Antibody variants against a helix-turn-helix transcriptional regulator

How does an antibody hold a surface where greasy side chains lie among charges of both signs? That was the problem posed by this site on a helix-turn-helix transcriptional regulator, whose helices and loops mixed isoleucine and valine with lysines, acids and backbone groups. Covering such a surface displaces water, and any polar group that gets buried needs a new partner.

The target sequence: MVNIRKLKAKLVEKDISIIELANVLGIDKSTVYRKLNKSGENFTVKDVEKISKALSLTYDDINDIFFTNVVA

The starting antibody Fv, with its heavy and light variable domains: VH: QLQLQESGPGLVKPSETLTLTCTVSGGSVKTFVIAWVWIRQPPGKGLEWIGHIFSGGISNYNPSLKSRVTVSVDTSKNQFSLKLNSVAATDTALYYCARIPLIGTSNNGDIWGQGTLVTVSS VL: QSALTQPASVSGSPGQSITISCTGTSSDMDDDNLVSWYQQHPGKAPELMIYKDSRRPSGVSDRFSGSKSGNTASLTISGLQAEDEADYYCSSLTDRNTYVFGGGTKLTVL

Predicted structure:
């Protein structure tokens, strides 16, 4: 469900590290890695909202990352 | 242009609650990817992180202080605050508020207040 | 007790280079953790000199550089000047969403 490759590419583009993302989400680094390793299926709706704001994602980005079945 | 100013009592009695406020001017406390931070420095000693909060309400605290500390944001006053319960002499310190962007920008960085001294004394 | 270990003091002569170390545990300081360095002159608030391990904010001299390898971060100051005499603190964003500081290093310029 989540395009992890595109999400990681956005993190690099915006210069946001995994540990910074964890801090914004209010969860520790290991939990973020576990969510990423499970293809993002455990990201909550609130997680998606916070990630989208932190990365300044457009609606197209949100659809491409979180609501499409694209090969990573 | 963006400035932070600490305010609050300079003297607090033991066992009471210390409340400090940081007023933000030239910017908004509602900015999402900003940590609003409290740091203290006992006289002649090093820096100690107390806690921080994001405008979305996620907060994190120094484990040694977590049972006594709360950090909050008041968007209507463009302020964020520190509440430290049950103070003791060891809480005497210079208290700073700071704005630390989580997403590094080329112009960055941290903005710190000037600090306000709080003495805990009978 | 500081979570990050720094030498209590370092000294150098004008024009020399010095390096201040900052060491932590893997959860406080490894490749993923983000290290900052602060300069503090007496009576002043700390000023950010380095962030994200090695980046300089606008206005900070290129005489200041940061690096990190393993569990140790380093601040190097080249071409020492009298104005560099100050206290220096490292900080890190840990795996548990906390900020930790080193105990501070007093730099003396002889």
């Amino acid at each position: 469900m989540v395009n992890i490759r595109k999400l990681k590419a956005k993190l690099v583009e915006k210069d946001i590290s995994i540990i910074e993302l964890a801090n914004v989400l209010g969860i520790d680094k290991s939990t973020v890695y576990r969510k990423l390793n499970k293809s993002g299926e455990n990201f909550t709706v609130k997680d998606v909202e916070k990630i989208s704001k932190a990365l300044s994602l457009t609606y197209d980005d949100i659809n491409d990352i979180f609501f499409t079945n694209v090969v990573a | 242009q963006l400035q932070l100013q600490e305010s609050g009592p300079g003297l607090v009695k033991p066992s009471e609650t210390l409340t400090l406020t940081c007023t933000v001017s030239g910017g908004s406390v509602k900015t999402f990817v900003i940590a609003w931070v409290w740091i203290r420095q006992p006289p002649g000693k090093g820096l100690e992180w107390i806690g921080h909060i994001f405008s979305g309400g996620i907060s994190n605290y120094n484990p040694s202080l977590k049972s006594r500390v709360t950090v909050s944001v008041d968007t209507s006053k463009n302020q964020f605050s520190l509440k430290l319960n049950s103070v003791a002499a060891t809480d005497t310190a210079l208290y700073y508020c700071a704005r630390i962007p989580l997403i590094g920008t080329s112009n960055n960085g941290d903005i710190w207040g000037q600090g306000t001294l709080v003495t805990v004394s009978s | 007790q500081s979570a990050l270990t720094q030498p209590a003091s370092v000294s150098g002569s004008p024009g020399q280079s010095i390096t201040i170390s900052c060491t932590g545990t893997s959860s406080d300081m490894d490749d993923d953790n983000l290290v900052s360095w602060y300069q503090q002159h007496p009576g002043k608030a700390p000023e950010l000199m380095i962030y994200k391990d090695s980046r300089r904010p606008s206005g900070v001299s290129d005489r200041f550089s940061g690096s990190k390898s393993g569990n140790t971060a380093s601040l190097t100051i080249s071409g020492l000047q009298a104005e560099d005499e100050a206290d220096y603190y490292c900080s890190s964003l840990t795996d548990r969403n906390t900020y930790v500081f080193g105990g501070g290093t007093k730099l003396t310029v002889l």

Every structure and outcome here came from computation rather than measurement. Numbering runs sequentially along each chain, without an antibody numbering scheme. Binder residues are marked heavy or light, and all others belong to the target. Each trial was built on and compared with the current lead, which at first was the starting design.

1. Against the target, light L34F+D95S made for a far worse predicted binder. Light L34 in CDR-L1 had rested against target I19 and E20, while light D95 in CDR-L3 held K29 through packing, a salt bridge and a backbone hydrogen bond. The variant could not be placed reliably, so crowding by the ring and loss of the charge remained only plausible explanations. The starting design stayed.

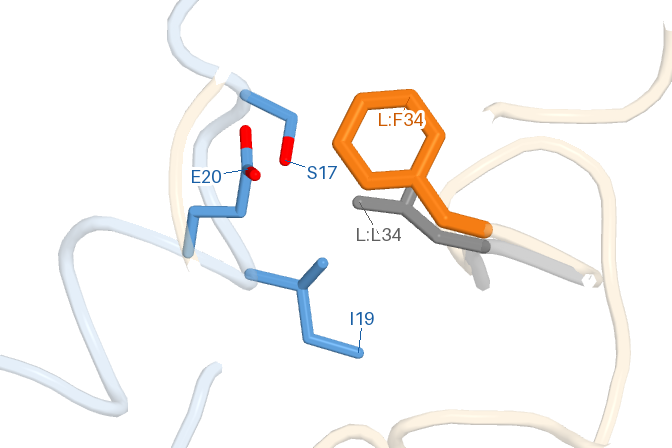
Light L34F laid onto the earlier pose near target S17, I19 and E20, with the old side chain gray, the new one orange and target residues blue. Only one of the repeated predictions is pictured each time, with dashes for its possible hydrogen bonds; only those that persist from model to model count as bonds in the text.

2. The light K52H+R55Y variant was modelled as a far weaker binder than the current lead and was dropped. In CDR-L2, light K52 had formed salt bridges with target D15 and E20, and light R55 with D15. No trustworthy pose emerged, but a mostly neutral histidine and a tyrosine would presumably leave those acids without positive partners.

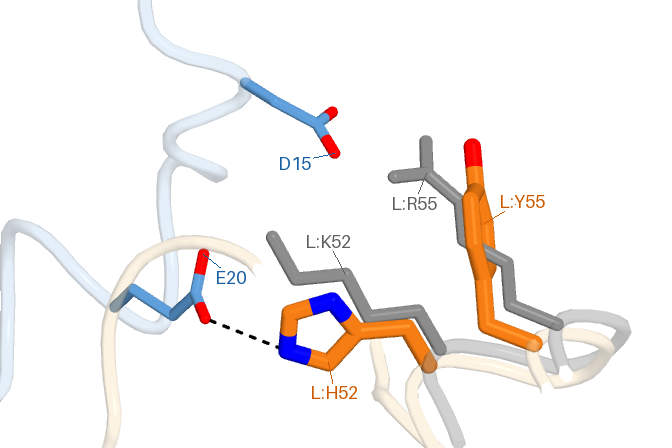
Light K52H+R55Y beside target D15 and E20.

3. The heavy F32D+G56D variant was predicted to gain affinity, and it became the current lead. Heavy F32 in CDR-H1 had covered target V24, K50, K53 and A54, whereas the aspartate leaned only on K53. In CDR-H2, heavy D56 formed a salt bridge with K50, where glycine had made no lasting contact. Acids probably suited this lysine-bearing helix, though neither mutation was tested alone. Elsewhere, light D30 lost its salt bridge to K29, and light D32 its hydrogen bond to Y33.

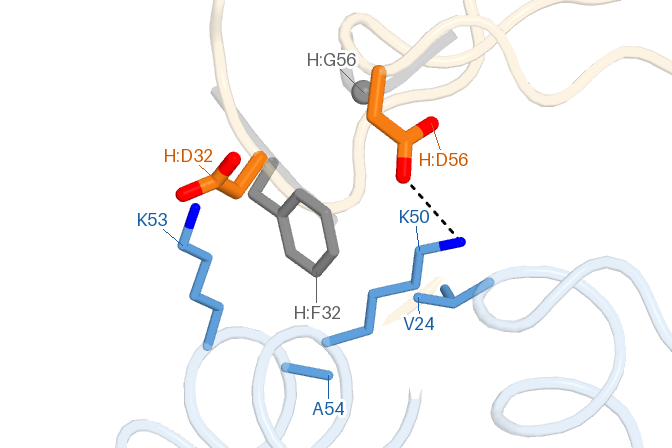
Heavy F32D+G56D with target V24, K50, K53 and A54.

4. Heavy D32E + light T94F made for an essentially unchanged binder in the prediction, so the current lead stood. The longer acid still lay against target K53 but came near the like charge of E49. Light position 94 in CDR-L3 only grazed I19 either way. Among other shifts, target K29 traded light D95 for light D30 as a salt-bridge partner, so gains and losses may have cancelled.

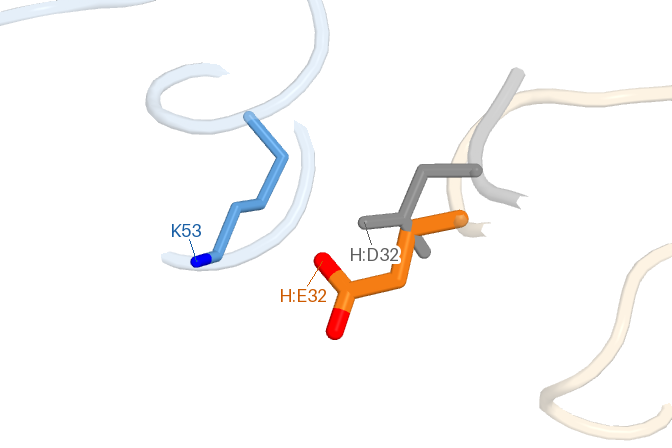
Heavy D32E next to target K53.

5. The heavy T105D + light Y99F variant was about equal to the current lead in computed binding and was not kept. Heavy T105 in CDR-H3 had brushed target K14, and light Y99 in CDR-L3 had brushed N23. Neither replacement held a contact. Heavy H52 also lost its hydrogen bond to N23, and heavy F54 came away from N23 and V24, at no evident cost.

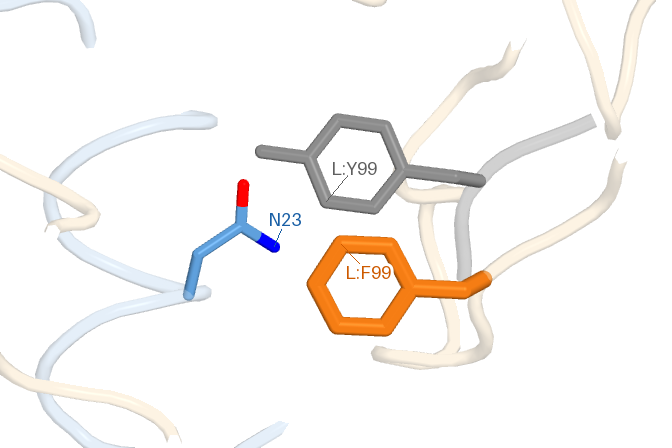
Light Y99F near target N23.

6. The heavy I103L + light R55K variant was expected to keep roughly the affinity of the current lead, which stayed. In CDR-H3, leucine retained the packing against target I16, E20 and A54, lost V24 and added a backbone hydrogen bond to E20. Light K55 preserved the salt bridge to D15. Similar chemistry apparently did a similar job at each position.

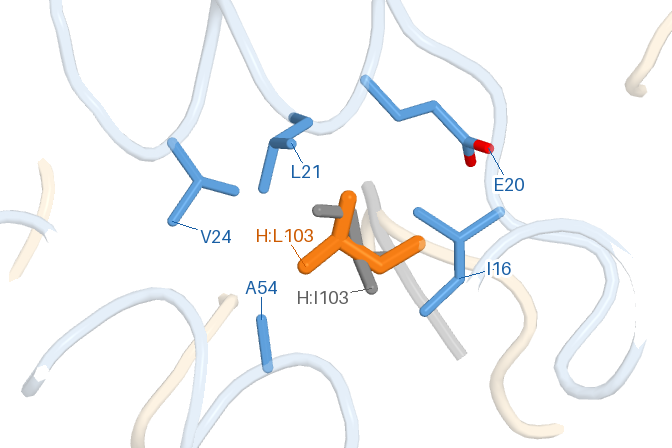
Heavy I103L among target I16, E20, L21, V24 and A54.

7. Heavy I58F + light R96N made for a worse modelled binder and was set aside. Heavy I58 in CDR-H2 had touched target G26 and K50, but phenylalanine kept only G26, and nearby heavy H52 and F54 lost contacts. Light position 96 in CDR-L3 stayed at the fringe of D28. A poorly fitting ring was a possible cause, although the pair left that unproven.

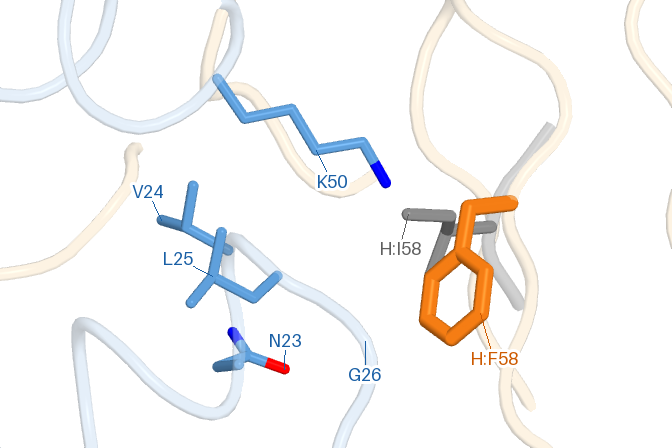
Heavy I58F with target N23, V24, L25, G26 and K50.

8. The heavy F54T variant was predicted to be a far stronger binder than the current lead, and replaced it. This CDR-H2 phenylalanine had pressed against target N23 and V24, yet threonine made no persistent contact. Heavy L102 gained a backbone hydrogen bond to N23 as heavy H52 lost its own bond there, and light K52 settled against E20. Removing the ring may have let the other loops seat better.

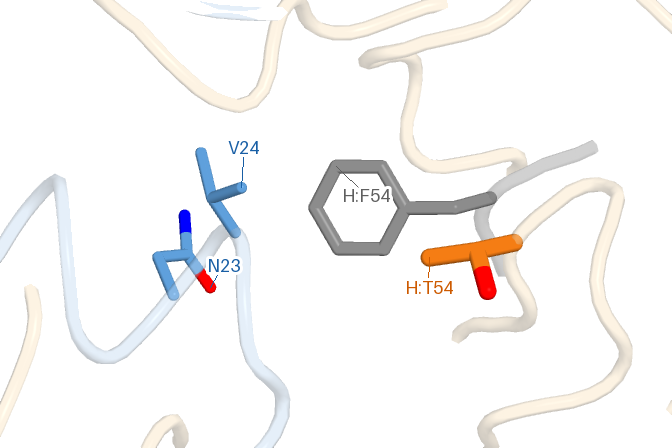
Heavy F54T beside target N23 and V24.

9. The heavy L102I variant lost predicted affinity and was discarded. Both isomers packed against target N23 and V24 from CDR-H3, but isoleucine lacked the backbone hydrogen bond to N23, and heavy D32 slipped off K53. Isoleucine branches closer to the backbone than leucine does, which may have hindered the loop from taking its preferred shape.

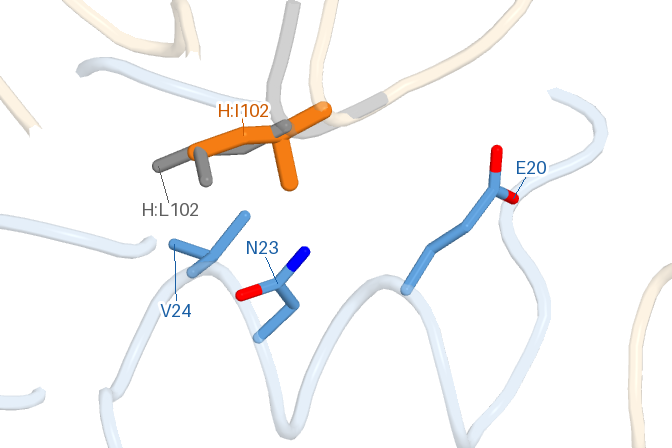
Heavy L102I with target E20, N23 and V24.

10. Against the target, heavy T54M + light D30N made for a better computed binder, which became the current lead. Methionine lightly touched target N23, V24, G26 and K50, where threonine had no steady contact. Light position 30 in CDR-L1 skimmed K29 before and after, while light D32 gained packing against K29 and light N97 against I27. A flexible chain may have fitted where the rigid ring had not, but either mutation could have supplied the gain.

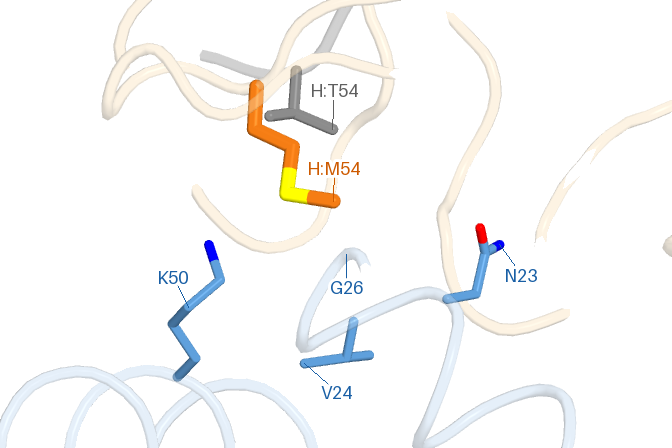
Heavy T54M near target N23, V24, G26 and K50.

11. The heavy V33N+M54S variant was a weaker predicted binder than the current lead and went no further. Heavy V33 in CDR-H1 had sat against target K53 and A54, which asparagine scarcely reached. Serine gave up the faint contacts of methionine. Both mutations put polar groups in place of nonpolar ones, so lost packing was a reasonable reading.

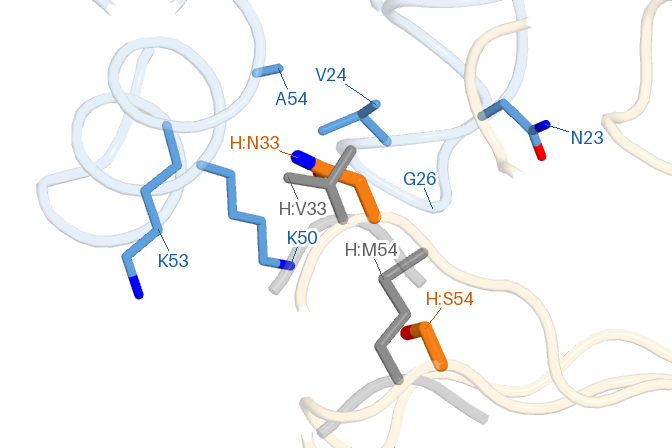
Heavy V33N+M54S with target N23, V24, G26, K50, K53 and A54.

12. The light R96L variant kept about the same modelled affinity, leaving the current lead in place. Arginine and leucine alike only grazed target D28, and the other contacts held. Opposite charges can look like a useful pair, but this arginine seemed to contribute little.

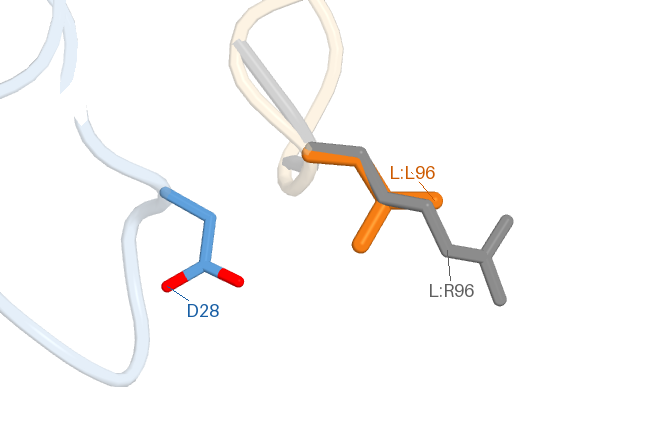
Light R96L next to target D28.

13. Heavy V33N+M54R made for a worse binder in the model and was not carried forward. Asparagine kept valine's contact with target A54 but lost K53. Arginine went beyond methionine's light touch, hydrogen bonding to the backbone of N23 and V24, but brought its positive charge close to K50. Repulsion may have hurt, though heavy V33N, shared with trial 11, could have explained both results.

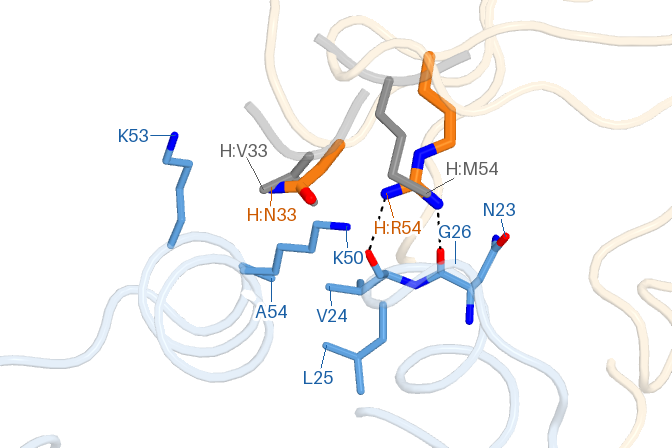
Heavy V33N+M54R among target N23, V24, L25, G26, K50, K53 and A54.

14. The heavy L102V + light D53V variant was computed to bind more weakly than the current lead, which remained. Heavy V102 still met target N23 and V24 but lost the backbone hydrogen bond to N23. Light position 53 in CDR-L2 had no stable contact in either form. The echo of trial 9 again suggested trouble with branching near the backbone, without clearing the light mutation.

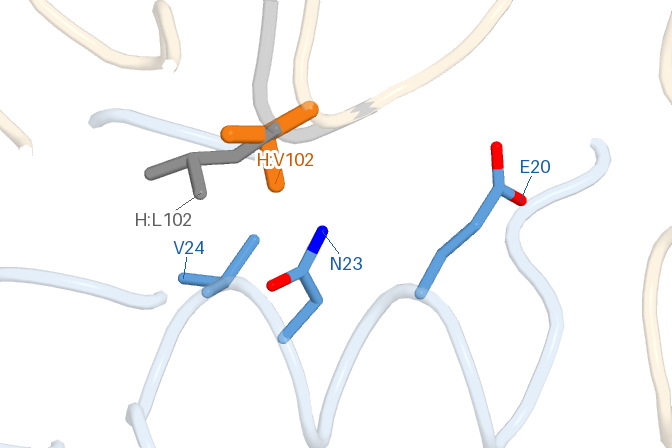
Heavy L102V beside target E20, N23 and V24.

15. The light L34N+D95I variant was predicted to lose a great deal of affinity and was dropped. Light N34 exchanged leucine's packing against target I19 and E20 for a hydrogen bond to S17. Light I95 kept the backbone bond to K29 but lost the salt bridge and packing. The new polar contact apparently could not repay these losses, though, as in trial 1, the two positions could not be separated.

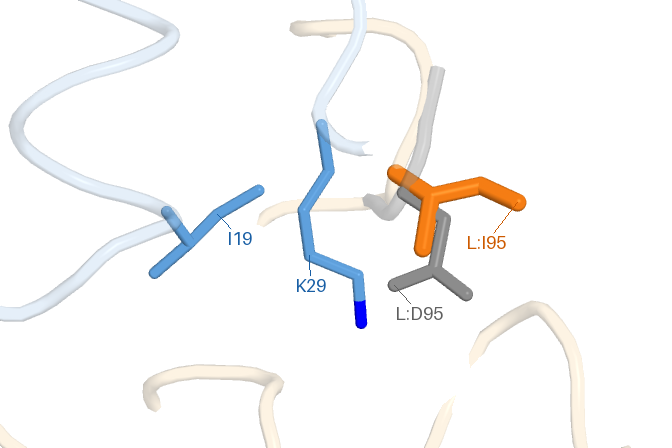
Light D95I with target I19 and K29.

16. Heavy L102Y + light L93T made for a far worse predicted binder, and the current lead held. Tyrosine still lay against target N23 and V24, but without leucine's backbone hydrogen bond. In CDR-L3, light L93 had spanned I19 and N23, while threonine reached only I19. Both chains thus loosened around N23, which may account for the size of the loss.

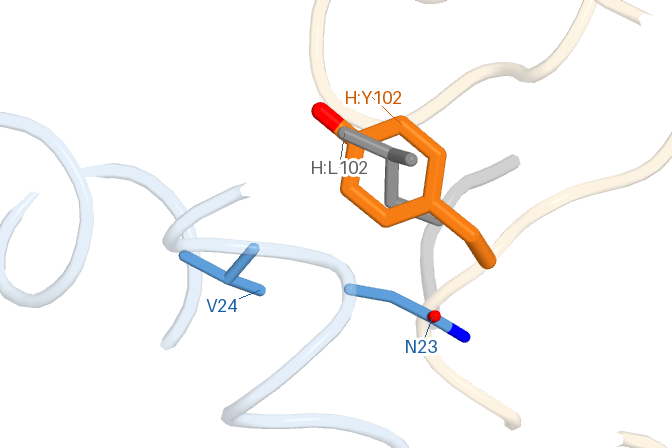
Heavy L102Y near target N23 and V24.

17. The heavy M54L + light N33G variant was modelled as a weaker binder than the current lead and was not adopted. Leucine brushed target N23, V24 and G26 but no longer K50. Light position 33 in CDR-L1 hardly touched I19 either way, yet K29 lost its packing with light D32 and its salt bridge with light D95. Glycine may have loosened the loop, but the direct contacts explained little.

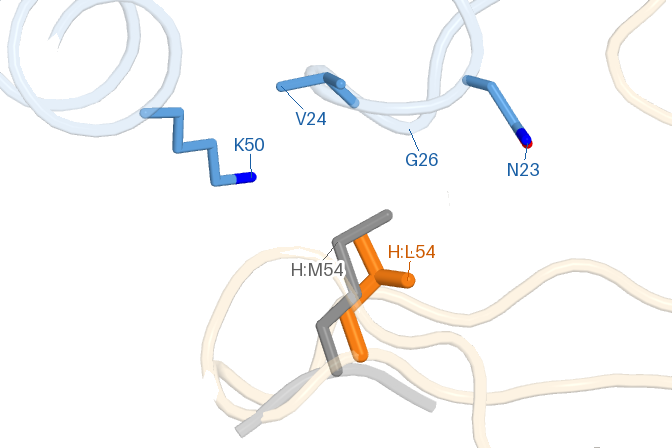
Heavy M54L with target N23, V24, G26 and K50.

The best design overall came from trial 10 and carried heavy F32D+F54M+G56D with light D30N. Its predicted binding was far better than that of the starting design, and its interface was modelled with confidence.

The final sequence: VH: QLQLQESGPGLVKPSETLTLTCTVSGGSVKTDVIAWVWIRQPPGKGLEWIGHIMSDGISNYNPSLKSRVTVSVDTSKNQFSLKLNSVAATDTALYYCARIPLIGTSNNGDIWGQGTLVTVSS VL: QSALTQPASVSGSPGQSITISCTGTSSDMNDDNLVSWYQQHPGKAPELMIYKDSRRPSGVSDRFSGSKSGNTASLTISGLQAEDEADYYCSSLTDRNTYVFGGGTKLTVL

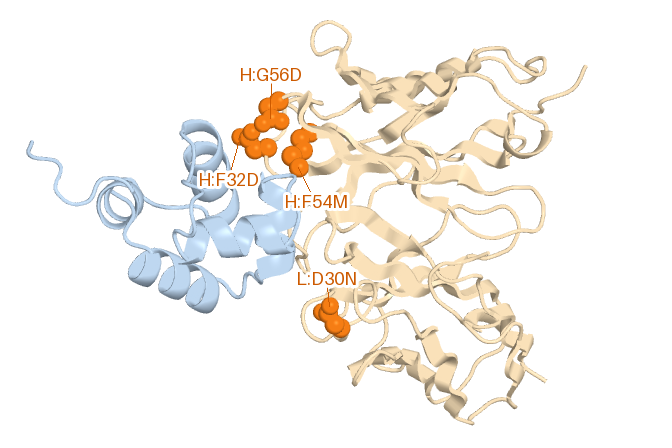
The whole final complex, with the target pale blue, the binder pale orange and the side chains that differ from the start as orange spheres.

So what did this target want from a binder? The predictions favored an aliphatic core, with light L34 and L93 over target I19, heavy L102 against N23 and V24, isoleucine or leucine at heavy 103 against I16 and A54, and heavy V33 against K53 and A54. At heavy 102, only leucine among the residues tried supported the backbone hydrogen bond to N23.

Around that core, they favored matched charges: light K52 and an arginine or lysine at light 55 facing the acidic patch of D15 and E20, light D32 and D95 facing K29, and acids at heavy 32 and 56 facing K53 and K50. Heavy 54 did far better as threonine than as phenylalanine, and best as methionine alongside light D30N, while light 96 tolerated losing its charge.

The predictions argued most directly against phenylalanine at heavy 54 and isoleucine at heavy 102. On the less certain evidence of paired mutations, they also discouraged polar or aromatic replacements in the aliphatic core, a ring at heavy 58, a positive charge beside K50, and removal of the salt bridges that light K52, R55 and D95 supplied.